# Designing a minibinder for Dnd system-associated protein 4

A lone tyrosine sits among the leucines and phenylalanines of a mostly helical site on Dnd system-associated protein 4, from Burkholderiales. The target sequence may cover just one domain of the protein. The binder has 63 residues, with two helices and a short tail.

Target: MRKQSLFSKERLVYWSDEFTDAVNLLTGKDAQGNATHPPLCSLNADAIALAAAIGMRHKRKREFGNGVRKEISTATFATRGLEPYIFLVGLLGGSMTNVEILRPDNEELLIKEFEQYAAGGLEFLRAEFAQAPTKGADWVLEKLFTDPSKDARNQVIPDLI

Starting binder: EEEDDEKIEDKLERKEDEFRTALKEFRKALRKGGGDNSDVSKLFKKLIEIAEEIFDMFFAFFD

Modelled complex:
Amino acid sequence: MRKQSLFSKERLVYWSDEFTDAVNLLTGKDAQGNATHPPLCSLNADAIALAAAIGMRHKRKREFGNGVRKEISTATFATRGLEPYIFLVGLLGGSMTNVEILRPDNEELLIKEFEQYAAGGLEFLRAEFAQAPTKGADWVLEKLFTDPSKDARNQVIPDLI
Amino acid sequence: EEEDDEKIEDKLERKEDEFRTALKEFRKALRKGGGDNSDVSKLFKKLIEIAEEIFDMFFAFFD
Repeated sequence: MRKQSLFSKERLVYWSDEFTDAVNLLTGKDAQGNATHPPLCSLNADAIALAAAIGMRHKRKREFGNGVRKEISTATFATRGLEPYIFLVGLLGGSMTNVEILRPDNEELLIKEFEQYAAGGLEFLRAEFAQAPTKGADWVLEKLFTDPSKDARNQVIPDLI
Repeated sequence: EEEDDEKIEDKLERKEDEFRTALKEFRKALRKGGGDNSDVSKLFKKLIEIAEEIFDMFFAFFD
């Protein structure tokens, strides 16, 4: 039984078409949609959620207009178990830092914050992938999450390495 | 020992479920109190704490 959606109604999460190649790389695809390498992310929704988390971690928030955009229903995020991450990113990184951010009337604002962090994360990942074209995406992502200055890091999770 | 040996994936899923539950409680309190009562403020802080724990575990996942 899939988990019930956290949103008051079905909503859309947008992402810019300019990041299609980065999303394809994360999902193991080439420009034609053919599988070419092991995917880090099974679906585009997984890739967008990952990118939003990376954007928030690296404080990369990017606006994009209503031009060429792709959309993913919040129902897809719910099926993937990803809806908490939309709320987490908007809550921790959002411009509205009080209880109001979680009101149903502000769900679109919450999603917009998530979208902007996803765009910032995709921009960050695209730049990192360009610097390491011969390495797998999982190797690059492993290096990106290691902060050389901090390392209050907990254990590496064995099942994904 | 048991919690120390538990897979990170299972810990993360449990925290995600805690967040889902806390969010539902928070929204229920919002409808009753309109956002100004102490229960709403406590639940909001709880949500922030759970969110930070999830992100700490998530990023440890890739390290």

Every structure and outcome here comes from computation, and nothing is measured in the laboratory. Each variant makes one change to the template, the best design so far, and is compared with it. The first template is the starting binder, which the model cannot place on the target with confidence, so its residues have no dependable contacts.

## The helices and the tail

Q: Binder I54, in the second helix, has no established partner on the target. What does I54Y do?

A: Predicted binding is essentially unchanged, and the binder's position stays uncertain. A larger, aromatic side chain seems tolerable here, but the template keeps isoleucine.

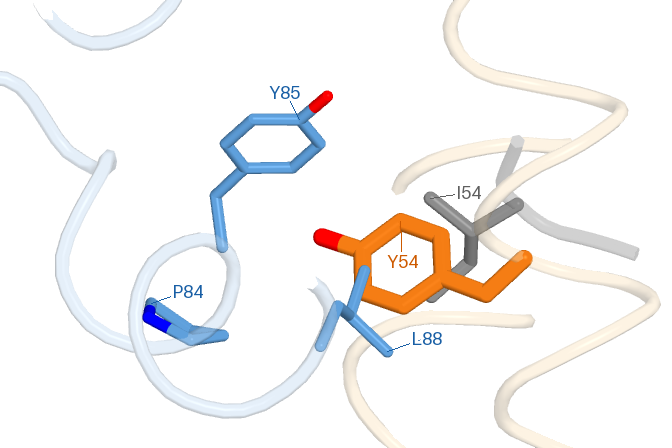
I54Y near target P84, Y85 and L88, with the old side chain gray, the new one orange and target residues blue, as in every close-up. In every panel, a dashed line is a polar contact in that particular model; the text follows the consensus of the predictions, so the two can differ.

Q: D63 ends the binder's tail. How does D63S, which removes its side-chain charge, compare?

A: It scores about level with the template and is not kept. With no reliable placement before or after, nothing suggests that this charge matters.

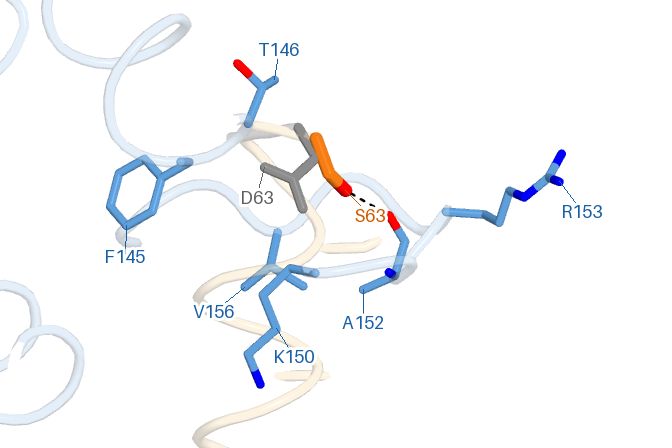
D63S with target F145, T146, K150, A152, R153 and V156.

Q: F19W enlarges an aromatic side chain in the binder's first helix. What follows?

A: The change is predicted to weaken binding. There are no trustworthy contacts to explain this, though tryptophan's double ring may fit poorly in the space that phenylalanine fills.

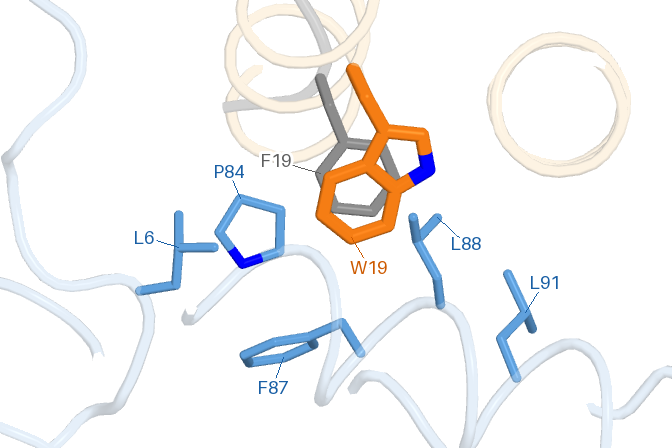
F19W beside target L6, P84, F87, L88 and L91.

Q: In the same helix, E16L trades an acid for a hydrophobic side chain. What is the effect?

A: Predicted binding hardly moves, so E16 stays. The binder still has no settled position, and extra hydrophobic surface here evidently does not supply one.

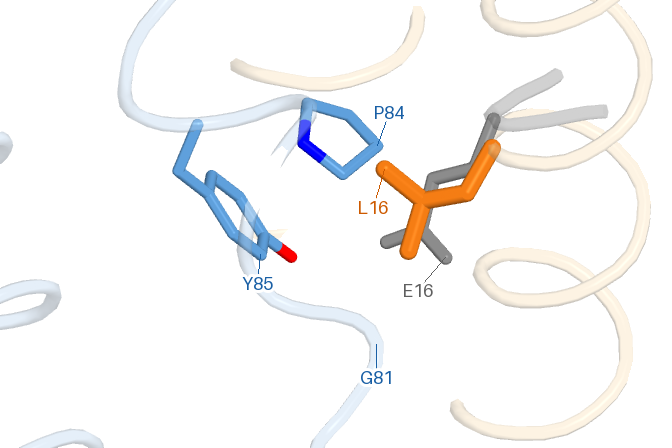
E16L with target G81, P84 and Y85.

Q: F62 lies in the binder's tail, with no known target contact. How does F62L fare?

A: The variant scores about the same as the template. The leucine does rest against target F145, a natural partner for a nonpolar side chain, but the contact brings no clear predicted gain and the change is dropped.

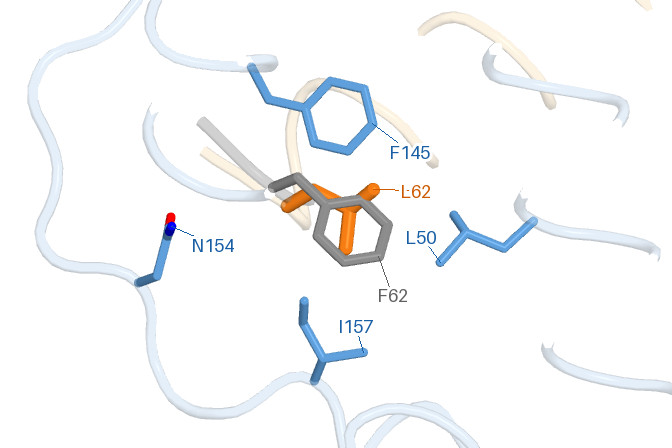
F62L among target L50, F145, N154 and I157.

## Side chains along the helical faces

Q: What happens when F59W puts a larger ring near the end of the binder's second helix?

A: Predicted binding is roughly unchanged, and the docking remains unresolved. The position appears to accept extra hydrophobic bulk without profiting from it.

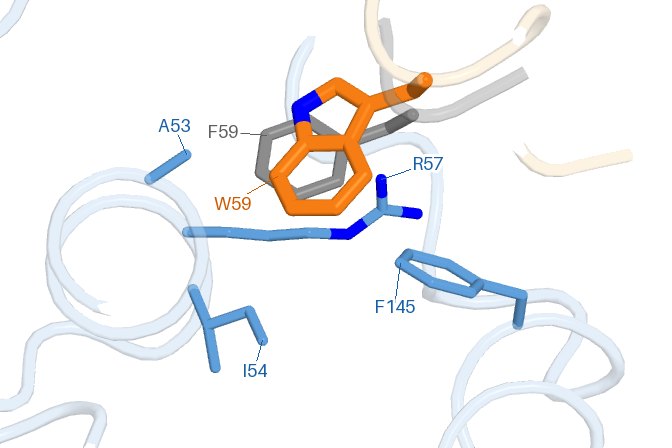
F59W near target A53, I54, R57 and F145.

Q: K24L replaces a flexible, positive side chain in the binder's first helix with leucine. Does it matter?

A: Very little, according to the prediction. Leucine generally suits a helix, but the model still cannot locate the binder reliably, and K24 remains.

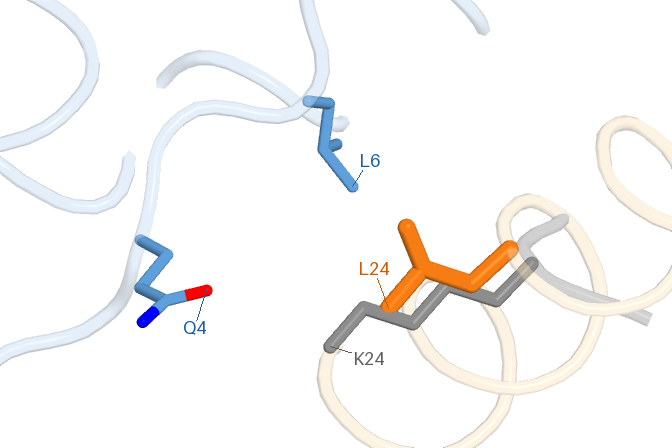
K24L beside target Q4 and L6.

Q: D56S takes a negative charge off the binder's second helix. How does it compare?

A: The two designs are about even in predicted binding, and neither docks convincingly. This charge is probably not what limits the template.

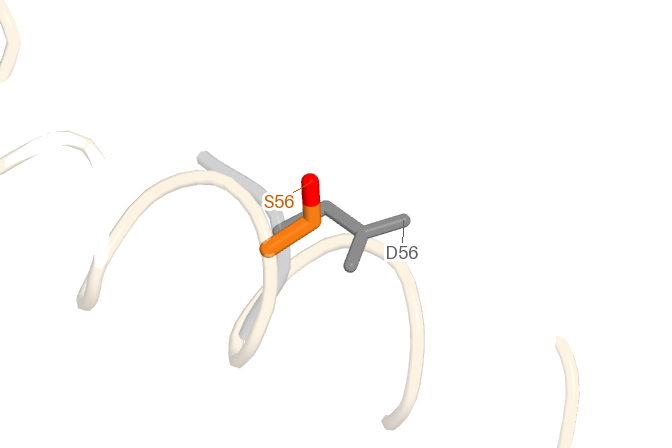
D56S, with no target residue near enough to be drawn.

Q: Back at binder position 54, I54A cuts the side chain to a methyl group. What results?

A: Predicted binding is reduced, and the placement is still uncertain. Since tyrosine is tolerated and alanine is not, the position probably needs some bulk, either for the binder's own core or for meeting the target.

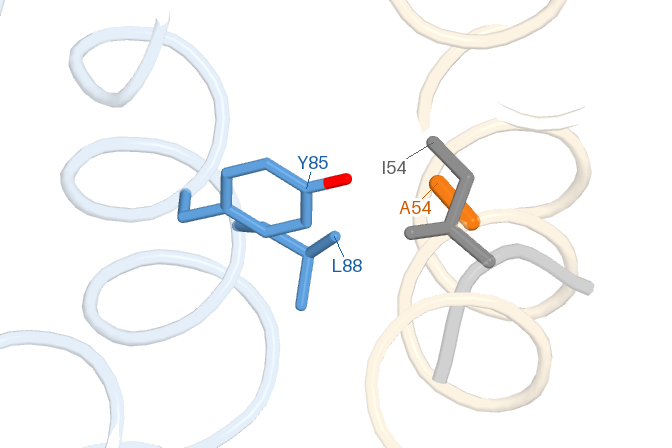
I54A with target Y85 and L88.

Q: F59H gives the binder's second helix a smaller, more polar ring. What is the outcome?

A: This variant scores below the template and has no dependable contacts. Set beside the neutral tryptophan result, it suggests that hydrophobic character counts for more at position 59 than simply having a ring.

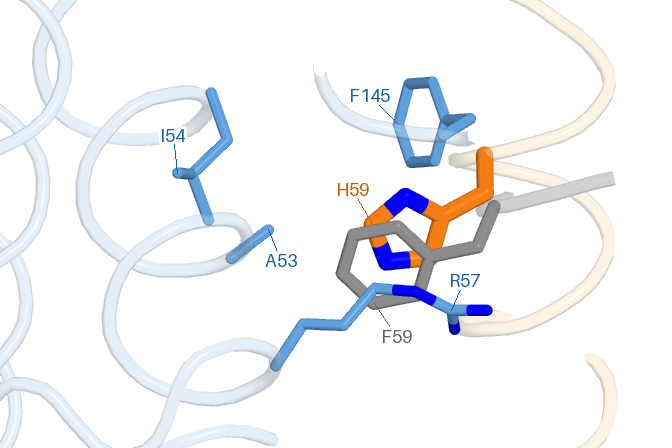
F59H near target A53, I54, R57 and F145.

## The middle of each helix

Q: F58L keeps a second-helix residue of the binder nonpolar but removes its ring. What does that do?

A: Predicted binding stays about where it was, and no clear docking emerges. Leucine may be an adequate substitute in this background, but F58 is retained.

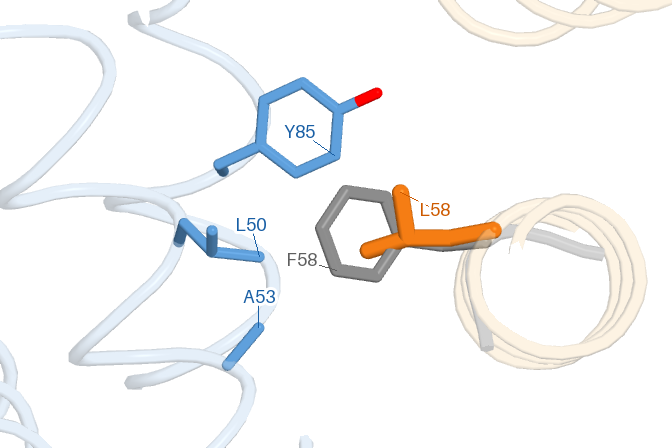
F58L with target L50, A53 and Y85.

Q: L23Q places a polar amide midway along the binder's first helix. How does the design respond?

A: Its predicted binding is reduced. No firm contacts are available to show why. An amide is costly to bury without hydrogen-bond partners, so leucine may belong to a surface that packs away from water.

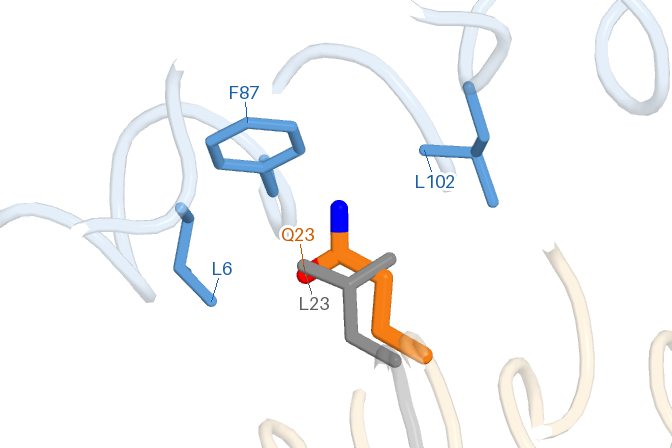
L23Q beside target L6, F87 and L102.

Q: Binder F44, in the second helix, has no established target contact. What does F44E, from aromatic to acidic, do?

A: Predicted binding is greatly improved, and this variant becomes the template. The binder now has a definite position, with E44 lying against target V99. The glutamate is also close to the like charge of target E100, so its own contacts do not explain the gain. Possibly the phenylalanine favors competing arrangements, and a polar residue at the edge of the hydrophobic face lets a single one prevail.

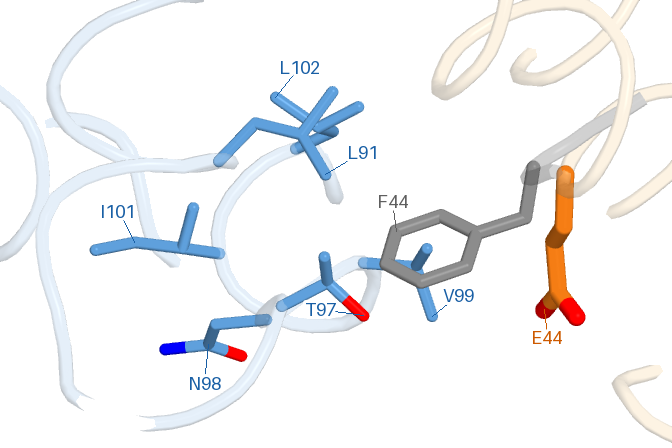
F44E among target L91, T97, N98, V99, I101 and L102.

Q: In the template carrying F44E, binder F19 sits against target P84, F87 and L88. What comes of F19L?

A: The variant scores far below the template, and the model can no longer place it reliably. Leucine probably cannot reproduce the flat ring's fit against the target's proline and phenylalanine. Tryptophan also loses ground here, in the earlier background, which points to a need for phenylalanine's particular size and shape.

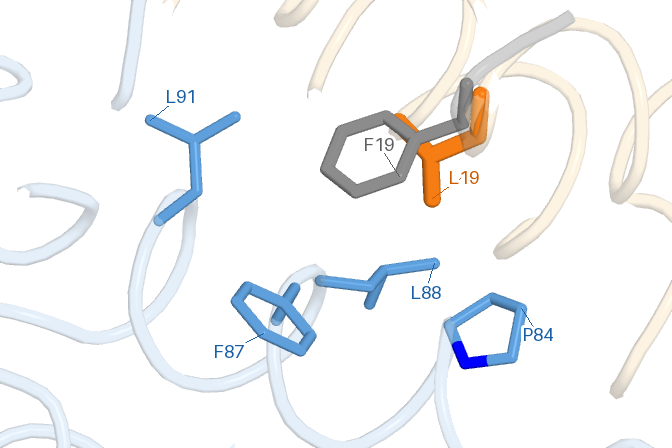
F19L with target P84, F87, L88 and L91.

## The rim of the interface

Q: Binder F59 lies against target A53 and R57. What is the effect of F59L?

A: Predicted binding is about unchanged, so the template stands. Leucine keeps the contact with R57 but loses A53, and the binder shifts. Binder F55 gains target R57 and leaves L92, while binder F19 leaves target L88. With leucine and tryptophan tolerated and histidine disfavored, position 59 seems to want a hydrophobic side chain of no particular shape.

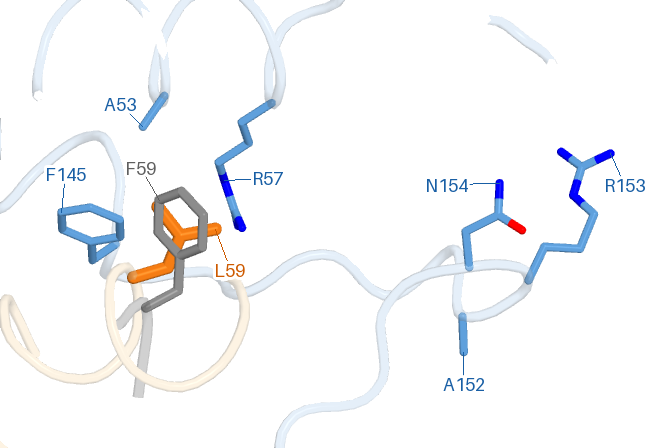
F59L near target A53, R57, F145, A152, R153 and N154.

Q: Binder R27 hydrogen-bonds to the backbone of target L6 and L102, rests on P104 and forms a salt bridge with E107. How does R27A fare?

A: It is predicted to weaken binding sharply, and the well-defined placement disappears. Alanine has neither the reach nor the charged, hydrogen-bonding tip of arginine. The arginine likely fixes the first helix in position by engaging separate stretches of the target at once.

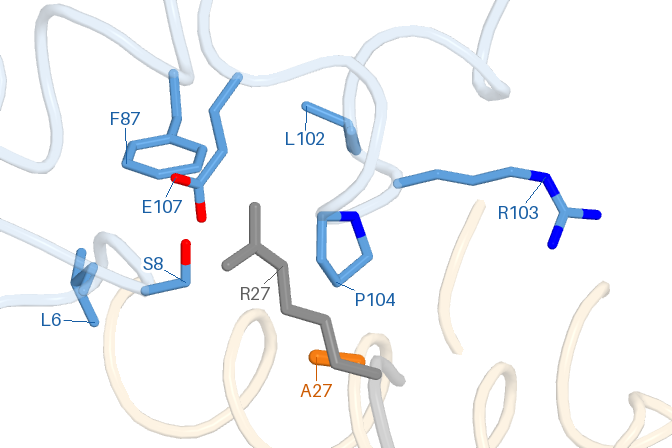
R27A with target L6, S8, F87, L102, R103, P104 and E107.

Q: Binder A60, near the end of the second helix, only grazes target R153. What does A60L do?

A: The variant scores about level with the template and is set aside. The leucine makes no consistent contact with the target, so its extra bulk probably faces solvent.

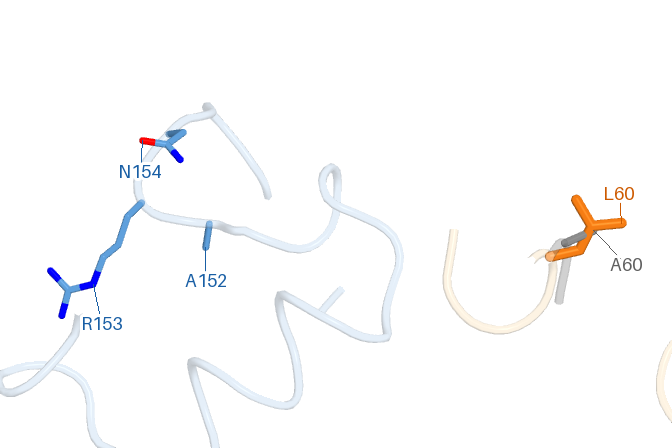
A60L beside target A152, R153 and N154.

Q: Next door, binder F61 brushes target R153 and N154. How does F61W compare?

A: There is little difference in predicted binding, and F61 stays. Tryptophan reaches target L144, and binder R27 adds packing against target E107. These contacts apparently add too little to matter, a reminder that more contact need not mean a better design.

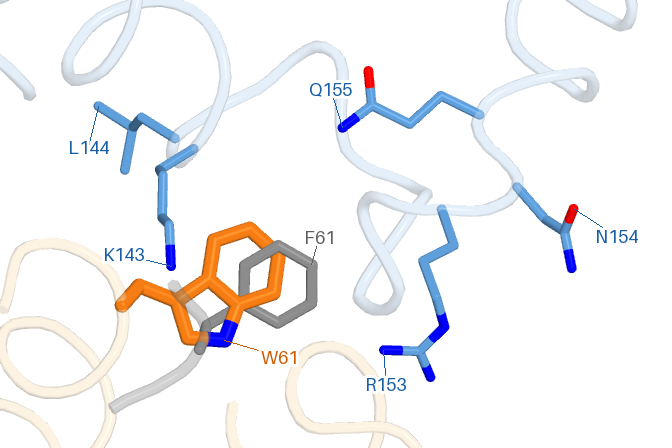
F61W with target K143, L144, R153, N154 and Q155.

Q: Binder F55, in the second helix, presses against target M56, Y85, L88, V89 and L92. What follows from F55T, a smaller and partly polar replacement?

A: Predicted binding is improved, and the variant becomes the template. Threonine makes only glancing contact with target M56, L88 and L92. Elsewhere, binder K24 gains packing with target L6, R27 with E107 and F58 with F145, while F19 loses target L88. The gain may arise because removing a bulky ring lets both helices seat better.

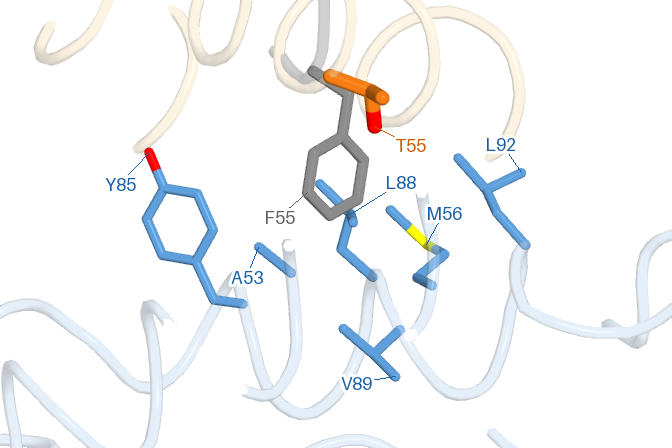
F55T among target A53, M56, Y85, L88, V89 and L92.

## The assembled interface

The best design overall carries F44E and F55T. It scores far above the starting binder in predicted binding, and its interface is modelled with confidence.

Final binder: EEEDDEKIEDKLERKEDEFRTALKEFRKALRKGGGDNSDVSKLEKKLIEIAEEITDMFFAFFD

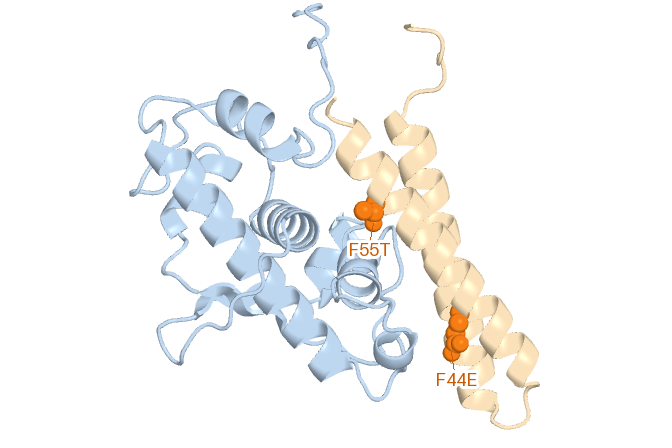
The final complex, with the target pale blue, the binder pale orange and the side chains that differ from the start shown as orange spheres.

## What this target wants from a binder

The predictions favor a hydrophobic face with a polar anchor on the first helix. Binder position 19 prefers phenylalanine, against target P84 and F87. Position 23 prefers leucine to glutamine, consistent with its place against target L6, F87 and L102. Arginine at 27 ties the backbone of target L6 and L102 to the charge of E107. Binder E16 also hydrogen-bonds to the target's tyrosine, Y85, and D17 forms a salt bridge with target K3, though neither is shown to be essential.

On the second helix, the predictions favor a bulky side chain at 54, against target Y85 and L88, and a hydrophobic one at 59, against target A53, I54, R57 and F145. Binder F58 and F62 also meet target F145. Binder L47, I48 and A51 extend the nonpolar contact over target L88, L91, L92, V99 and L102, but no variant tests them.

The model disfavors leucine or tryptophan at binder position 19, glutamine at 23, alanine at 27 or 54, and histidine at 59, while added bulk at 60 or 61 brings no clear gain. A hydrophobic site also does not call for a large ring at every position: the predictions favor glutamate over phenylalanine at 44, and threonine over phenylalanine at 55.